# Recognizing a Helix and Strand Surface on Chromate Resistance Protein

The site on chromate resistance protein posed a problem of mixed chemistry. Aliphatic side chains and threonines from a strand and a helix lay among lysine, arginine and acidic residues. A binder had to cover the nonpolar surface while finding partners for the polar groups it took out of water.

The binder was a nanobody of 118 residues, and a script chose its mutations, making each on the best design so far, called the baseline. All structures and binding outcomes here were computed, not measured. Numbering is sequential along each chain and follows no antibody scheme.

Target sequence: MDASPISPESLFAATLGFPGPQILDVRPDAAFATAEHALPHALRRDPESVAAWAGKLELHRPVVACCLHGHAASQEVSAALARRGLTAHYLEGGIEGWAALGLPLAPKPGRPSVWVTRARPKVDRVACPWLLRRFVDPDARILFIAPAEVTRVAETTGGTAFDIPGAPYTHEGEGCSFDAFLTRHRPDDPALALLARIIRGADTERPGLHPAAGGLFAAALGFSALIPDDHALLRHAFPLYDALYLWCRDLQQEVHRWSPAAPG

Starting nanobody: QVKLEESGGGLVQAGGSLRLSCAASGSTDDILIEGWFRQAPGKEREFVADINVGNDGTYYADSVKGRFTIYRDNYKNTVYLQMNSLKPEDTAVYYCNAIAAYEGELYWGQGTQVTVSS

The predicted pose of the binder on its target:
């Protein structure tokens, strides 16, 4: 597959959808170091090291490489990503062209947050990274570590432990760890509140909390059994959480009934 | 990918010292922490020490605290374990370990033998 340009207008329209494209800031190091701004939600990725990070991108979302002018760096990176099977674009006119149209900018990406939890996620430890990457830090780094090592690794990395006893983000009362993340990061999102009820039902084996909880539980266990690599598991499970979030937000009123014909 | 290569193991008398080295190569920009584990014959692999590659913060197992020191050479992508006041119970194969920022990938070296004789 070959990479193709994307206009700033088309990219902006795509960012209004959920979950939107994966936006990569691939400016050479010297240009990035002096920059103040980037597109909102951009991921910093070194254009000289594509092989090191390309395989870690989400497969089901398009990727847009951005450099200052939309020339060599972004074109070369997007071409390399397209050869790896991703739906890849480069931003036509670069960040400069985007800014010239008055489209939104954010401070350039800083250091990614680090989050540490027990290996072999199923429900909570998939859902929490999902919330983080969709709503808090699109580049959140999740470390799946042996349970005995989680506290040490969190302390050594300066990261935040979650979903282990005593962690800052963990089960509290009748809530699961996702509830702690929701409360602290997005307390006022009604769609996330509904999704949290589904996740809580699945994670705490209380399917009566919402009819969808049993389905999520079954799918989560199936993904865990099917995919032994924890990060690949996230990449494959995230589309399910995206779909559930969209359903919670927009689709609950859609009805698909089947009724048998009345007896003749 | 990250490749880790240990060196510096050997035979030493009790009370002596050794310095282990772990050279990292490949995609090393992603490494968050490097450290050492050890495994004696018939026992489980156990944590020894680690260091944050960004700020040099360190963590030690209680069994080696005060005797072992972990540190980095900022220019060589190399982590060292200075082992002083060695005891026979420190005899083990010592493994270098790294945890990468992206996806928390774990990398292991091949191991280097440390033998402490009475």
């Amino acid at each position: 597959m070959d990479a193709s340009p994307i206009s700033p207008e088309s990219l902006f329209a795509a960012t209004l959808g959920f979950p939107g494209p994966q936006i990569l800031d691939v400016r050479p190091d010297a240009a990035f170091a002096t920059a103040e701004h980037a597109l909102p939600h951009a991921l910093r990725r070194d254009p000289e090291s594509v092989a090191a990070w390309a395989g870690k991108l989400e497969l089901h979302r398009p990727v847009v490489a951005c450099c200052l002018h939309g020339h060599a760096a972004s074109q070369e990176v997007s071409a390399a990503l397209a050869r790896r099977g991703l739906t890849a674009h480069y931003l036509e006119g670069g960040i400069e062209g985007w800014a010239a149209l008055g489209l939104p900018l954010a401070p350039k990406p800083g250091r990614p947050s680090v989050w540490v939890t027990r290996a072999r996620p199923k429900v909570d430890r998939v859902a929490c990274p999902w919330l983080l990457r969709r709503f808090v830090d699109p580049d959140a780094r999740i470390l799946f570590i042996a349970p005995a090592e989680v506290t040490r690794v969190a302390e050594t990395t300066g990261g935040t432990a979650f979903d282990i006893p005593g962690a800052p983000y963990t089960h509290e009362g009748e809530g699961c760890s996702f509830d702690a993340f929701l409360t602290r990061h997005r307390p006022d999102d009604p769609a996330l509140a509904l999704l949290a009820r589904i996740i809580r039902g699945a994670d705490t084996e209380r399917p009566g909390l919402h009819p969808a909880a049993g389905g999520l539980f079954a799918a989560a266990l199936g993904f865990s059994a099917l995919i032994p690599d924890d990060h690949a598991l996230l990449r494959h499970a995230f589309p399910l959480y995206d779909a559930l979030y969209l359903w919670c937000r927009d689709l609950q009123q859609e009805v698909h009934r089947w009724s048998p014909a009345a007896p003749g | 990918q990250v490749k880790l290569e240990e060196s510096g193991g050997g035979l030493v008398q009790a009370g002596g010292s050794l310095r282990l080295s772990c050279a990292a190569s490949g995609s090393t920009d992603d490494i968050l922490i490097e450290g050492w584990f050890r495994q004696a014959p018939g026992k489980e692999r156990e944590f020894v020490a680690d260091i944050n590659v960004g700020n040099d913060g360190t963590y030690y197992a209680d069994s080696v605290k005060g005797r072992f020191t972990i540190y980095r050479d900022n220019y060589k992508n190399t982590v060292y374990l200075q082992m002083n006041s060695l005891k026979p119970e420190d005899t083990a194969v010592y493994y270098c370990n790294a945890i990468a920022a992206y996806e928390g990938e774990l990398y292991w070296g091949q191991g280097t033998q440390v033998t402490v004789s009475s």

At the start, the binder's Leu32, Ile33 and Ile99 covered a patch formed by target Leu143, Val153, Thr156 and Thr157. Binder Asp50 made a salt bridge with target Arg152, against which binder Phe47 and Tyr59 also rested. In the binder's CDR3 loop, Tyr102, Glu103 and Glu105 met a largely basic region.

## Step 1: I51L/E103S

The pair I51L/E103S was predicted to impair binding, and the starting design remained the baseline. Binder Ile51, in CDR2, had only grazed target Thr156. Binder Glu103 had lain against target Lys56 and His231 and formed a salt bridge with Arg235. Serine could not supply that charge, a plausible cost, but the variant could not be placed reliably on the target, and either mutation may have been responsible.

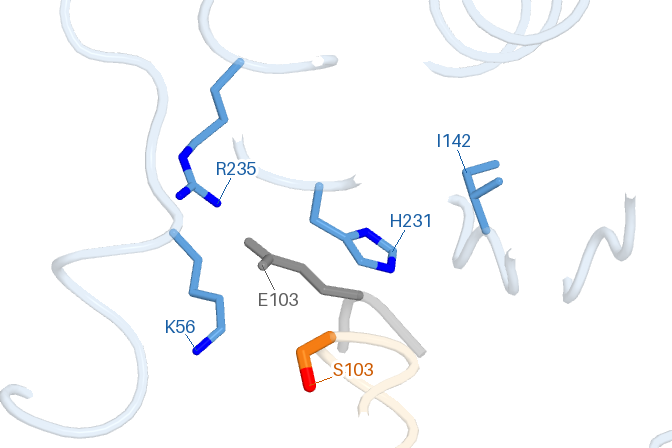
E103S, with the old side chain in gray, the new one in orange, and target Lys56, Ile142, His231 and Arg235 in blue. Here and below, any dashes link polar atoms that lie close in one sampled model; the text counts only contacts that most of the models share.

## Step 2: A101G/L106H

Predicted affinity rose with A101G/L106H, and both CDR3 mutations entered the baseline. Binder Ala101 had brushed target Arg141 and Leu143, whereas glycine brushed only Arg141. Binder His106 just reached target Phe144 and Ile145, where leucine had made no lasting contact. Meanwhile, binder Tyr102 lost its packing against target Lys56 and Arg141. These contacts did not readily explain the gain.

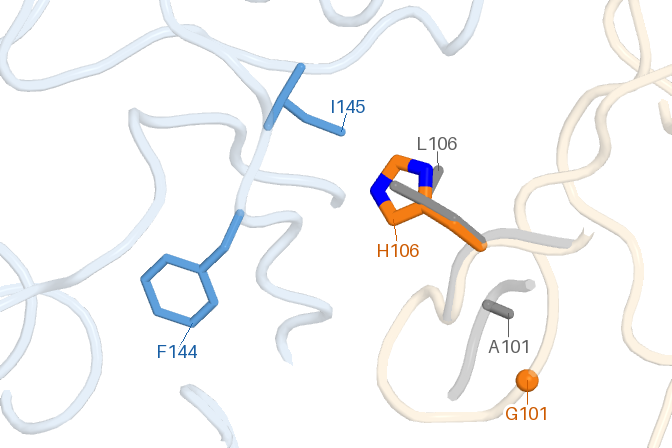
A101G/L106H near target Phe144 and Ile145, with the old binder laid onto the new pose.

## Step 3: G104T

G104T was predicted to improve binding and was carried forward. Binder Gly104 had scarcely reached target Leu143. Threonine packed against that leucine, hydrogen-bonded to the backbone of target Ile142 and Phe144, and bonded to target His231 through both side chain and backbone. Nearby, binder Tyr102 regained target Lys56 and Arg141, while binder Glu103 gave up its backbone bond to His231. Threonine probably suited this strand because it offered a hydroxyl to the polar backbone and a methyl group to the nonpolar surface beside it.

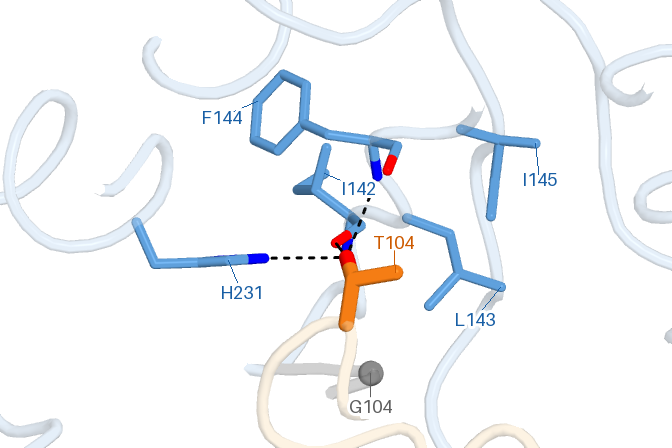
G104T among target Ile142, Leu143, Phe144, Ile145 and His231.

## Step 4: D50S/T104S

D50S/T104S gave a far poorer predicted binder and was discarded. At binder position 50, serine hydrogen-bonded to the backbone of target Thr156, but the salt bridge to Arg152 was gone. Binder Ser104 still engaged target Ile142 and Leu143, yet lacked threonine's bonds to Phe144 and His231. The pose shifted, and binder Leu32 and Ile33 lost some of their packing. Polar contacts had been removed at both helix and strand, so the cost could not be assigned to either alone.

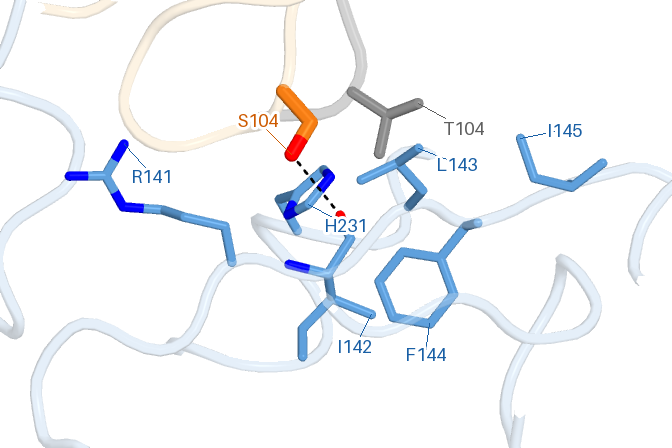
T104S beside target Arg141, Ile142, Leu143, Phe144, Ile145 and His231.

## Step 5: I99L

The CDR3 mutation I99L was expected to help, and it joined the baseline. By this stage, binder Ile99 made only glancing contact with target Ile145 and Val153. Leucine settled against Ile145, although binder Ile33 lost its packing with target Val153 and binder Thr104 its backbone bond to target His231. Moving the branch point one carbon outward may have let the same nonpolar volume fit the strand more closely.

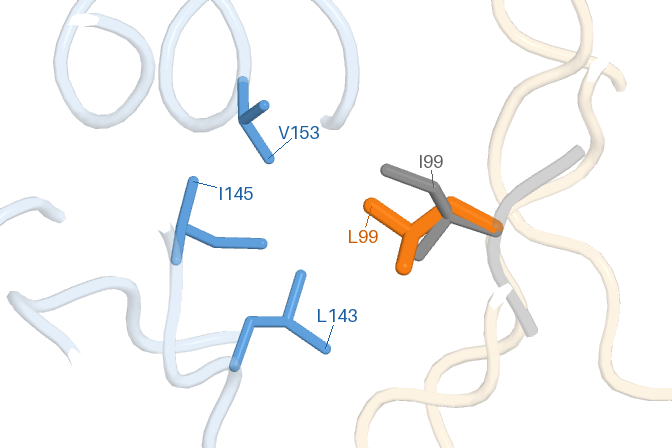
I99L with target Leu143, Ile145 and Val153.

## Step 6: I33L/N55T

Predicted affinity fell sharply with I33L/N55T, and neither mutation was kept. Binder position 55 had no stable target contact as either asparagine or threonine. In CDR1, Leu33 lay against target Thr156 and Thr157, as isoleucine had, but its neighbor Leu32 came away from target Val114 and Thr157. Binder Thr104 recovered its backbone bond to target His231. The losses suggested a disturbed CDR1, though this step could not separate the two mutations.

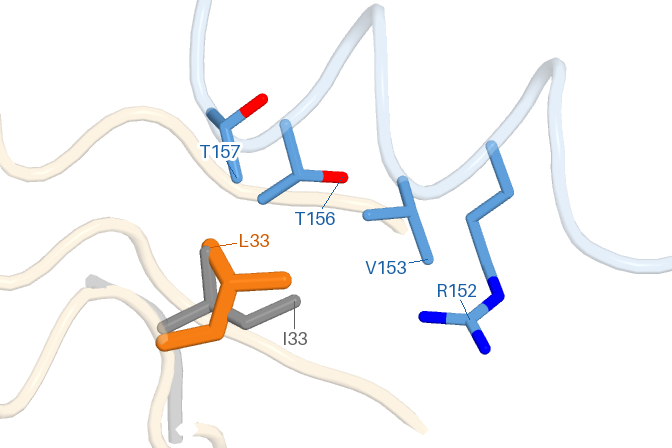
I33L facing target Arg152, Val153, Thr156 and Thr157.

## Step 7: D56S

D56S left predicted binding essentially unchanged, so the baseline kept aspartate. Neither side chain at this CDR2 position engaged the target consistently, and the only loss was the packing of binder Asn52 against target Thr156. A negative charge without a partner across the interface apparently mattered little.

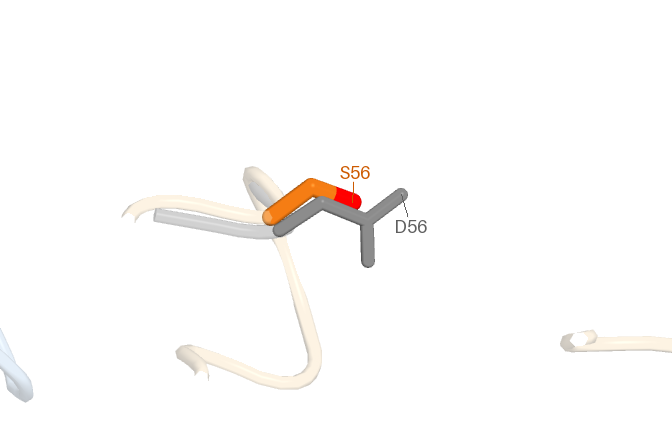
D56S, with no target residue close enough to be drawn.

## Step 8: I51F

I51F was predicted to diminish binding greatly and was dropped. Binder Ile51 had made only marginal contact with target Thr156, and the variant gave no dependable pose for comparison. This position commonly points into a nanobody's own core. A rigid aromatic ring there may have displaced the neighboring binder residues Asp50 and Asn52, both of which engaged the target helix.

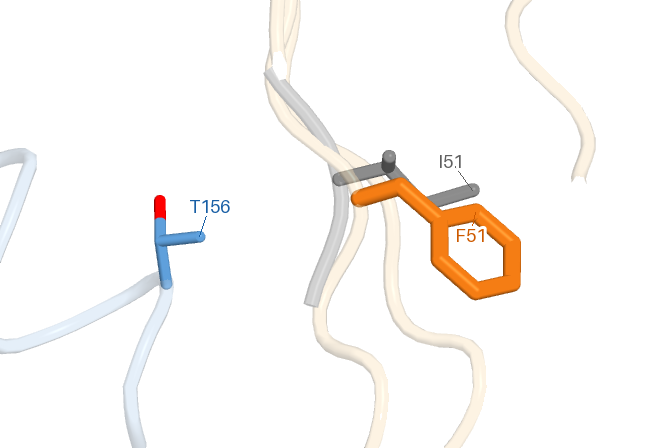
I51F near target Thr156.

## Step 9: L32G/I33Y

The CDR1 pair L32G/I33Y was expected to hurt binding severely, and the baseline stood. Binder Leu32 had nestled against target Val114, Leu143 and Thr157, and binder Ile33 against target Thr156 and Thr157. Glycine removed one aliphatic side chain, while tyrosine replaced the other with a much larger ring. A cavity or crowding could have resulted, but the variant's placement was too uncertain to tell.

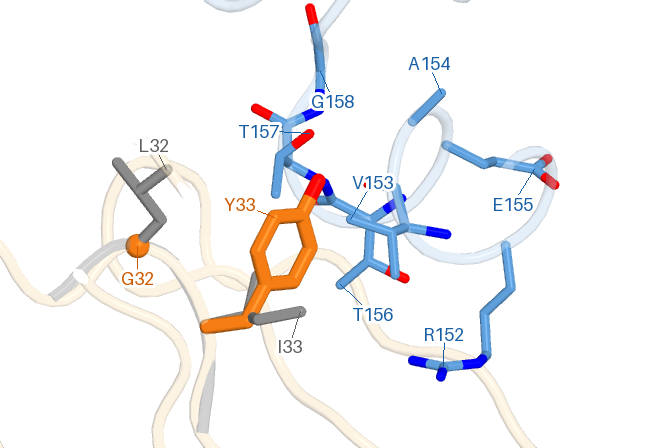
L32G/I33Y laid onto the earlier design's pose, alongside target residues Arg152 through Gly158.

## Step 10: I51K/G101P

I51K/G101P was a poorer predicted binder and was not retained. Binder Lys51 skimmed target Thr156 as isoleucine had. Binder Pro101 turned glycine's faint contacts with target Arg141 and Leu143 into packing and added a backbone bond to His231. Other gains included a salt bridge from binder Asp30 to target Lys56. However, binder Leu32 lost its packing with target Thr157, and binder Tyr102 with target Arg45 and Trp53. Those losses, proline's rigidity or a partly buried lysine may have outweighed the gains.

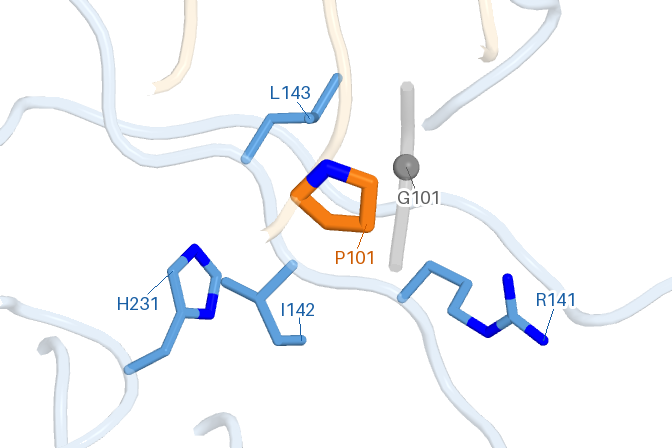
G101P with target Arg141, Ile142, Leu143 and His231.

## Step 11: I33L

On its own, I33L was predicted to impair binding strongly, so isoleucine stayed. Leucine again preserved the packing against target Thr156 and Thr157, and binder Leu32 again lost target Val114. Binder Tyr102 also lost a hydrogen bond to target Arg45. This mutation could therefore have accounted for step 6 without N55T. Isoleucine's branching next to the backbone may have held CDR1 in a shape that its isomer could not.

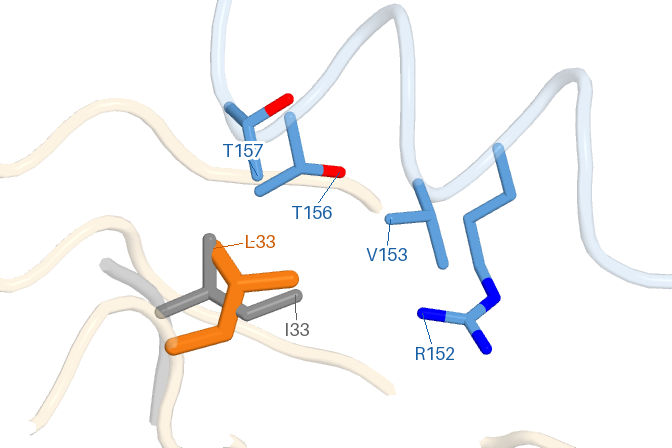
The single mutation I33L beside target Arg152, Val153, Thr156 and Thr157.

## Step 12: Y102Q/E103H

With Y102Q/E103H, predicted affinity fell steeply, and the pair was set aside. Binder Tyr102 had hydrogen-bonded to target Arg45 and rested among Arg45, Trp53, Lys56 and Arg141. Binder Glu103 had paired with target Arg235, despite the like charge of target Asp229 nearby. No trustworthy pose emerged for the variant. Aromatic rings pack well against long basic side chains and carboxylates balance their charge, so either loss could have been costly.

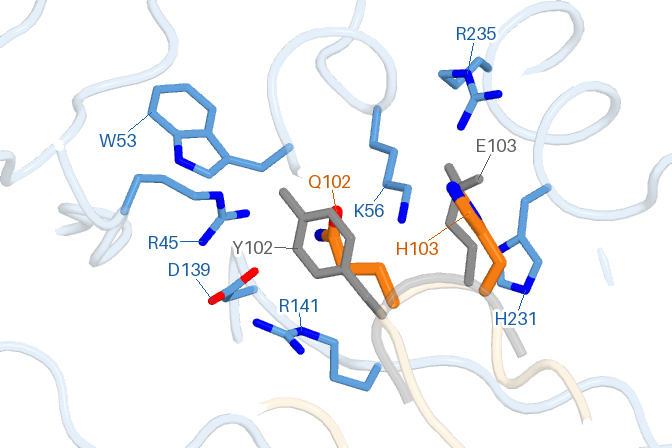
Y102Q/E103H laid onto the earlier design's pose, with target Arg45, Trp53, Lys56, Asp139, Arg141, His231 and Arg235.

## Step 13: G57V/E105I

G57V/E105I was predicted to boost binding and became the baseline. Binder Val57 lightly touched target Glu155 as well as Thr156, which glycine had already grazed. Binder Ile105 gave up glutamate's salt bridge to target Lys56 and found no regular partner. Binder Thr104 regained its backbone bond to target His231 but lost its packing with Leu143. The contacts left the gain unexplained, although the salt bridge was evidently dispensable here.

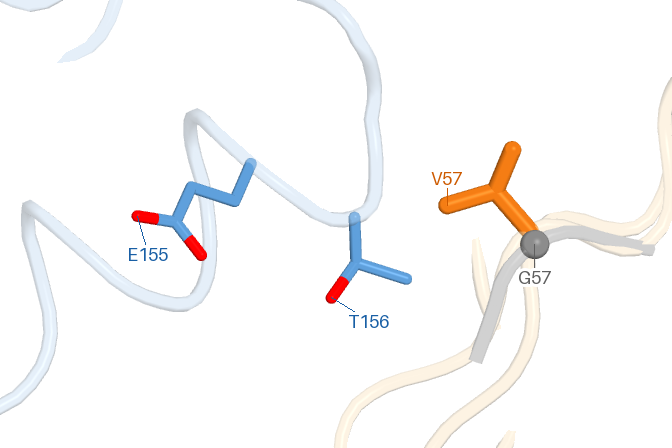
G57V next to target Glu155 and Thr156.

## Step 14: E34M/G101V

E34M/G101V made a better predicted binder, and both mutations were adopted. Binder Val101 packed against target Leu143, which glycine had hardly reached. Binder Leu32 withdrew from target Val114 and Leu143, and binder Asn52 lost a bond to the backbone of target Thr157. Valine may have covered the strand's leucine more effectively. Binder position 34 had no persistent target contact before or after, but removing its charge could have contributed indirectly.

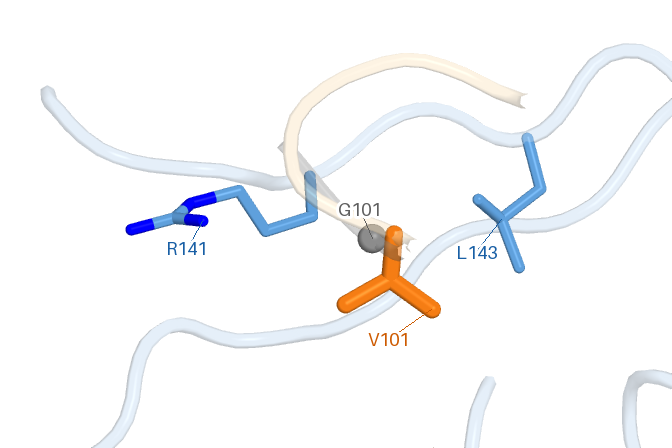
G101V with target Arg141 and Leu143.

## Step 15: V57H

Predicted affinity held about level with V57H, and valine was retained. At binder position 57, histidine packed against target Glu155 and Thr156, which valine had merely brushed. The closer contact may have been offset by the cost of stripping water from a polar ring.

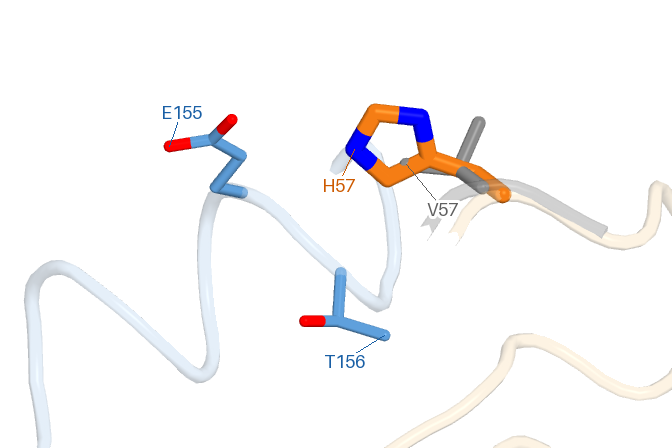
V57H beside target Glu155 and Thr156.

## The resulting design

The best design overall came from step 14 and carried E34M/G57V/I99L/A101V/G104T/E105I/L106H relative to the start. It was a far better predicted binder than the starting nanobody, and its interface was modeled with confidence.

Final nanobody: QVKLEESGGGLVQAGGSLRLSCAASGSTDDILIMGWFRQAPGKEREFVADINVGNDVTYYADSVKGRFTIYRDNYKNTVYLQMNSLKPEDTAVYYCNALAVYETIHYWGQGTQVTVSS

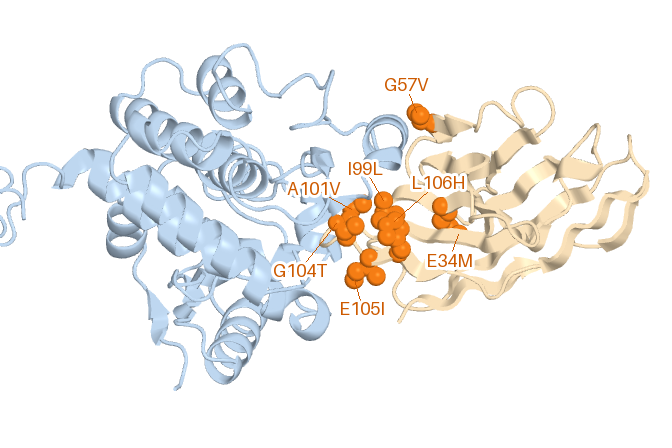
The whole final complex, with the target in pale blue, the binder in pale orange and the side chains that differ from the start as orange spheres.

## What the target asked of a binder

Along the target helix, the predictions favored keeping the original arrangement. Binder Leu32 and Ile33 supplied aliphatic packing at the target's threonines, binder Asn52 bonded to the backbone of target Thr156, and the binder's acidic Asp50 and aromatic Phe47 and Tyr59 met target Arg152.

Along the strand, they favored threonine at binder position 104, bonding to the target's Phe144 backbone and to His231, and leucine at binder position 99. Each was supported by a single mutation. Binder Val101 gave target Leu143 nonpolar cover, though it was tested only alongside E34M. Facing the basic region, the preferred designs kept an aromatic residue at binder position 102 and an acidic one at 103.

The predictions argued most directly against leucine at binder position 33 and phenylalanine at 51. They also disfavored paired mutations that removed the binder's Leu32, Asp50, Tyr102, Glu103 or Thr104. Extra contact alone did not ensure a gain, and the favored designs fitted CDR3 to the strand while preserving the hold on the helix.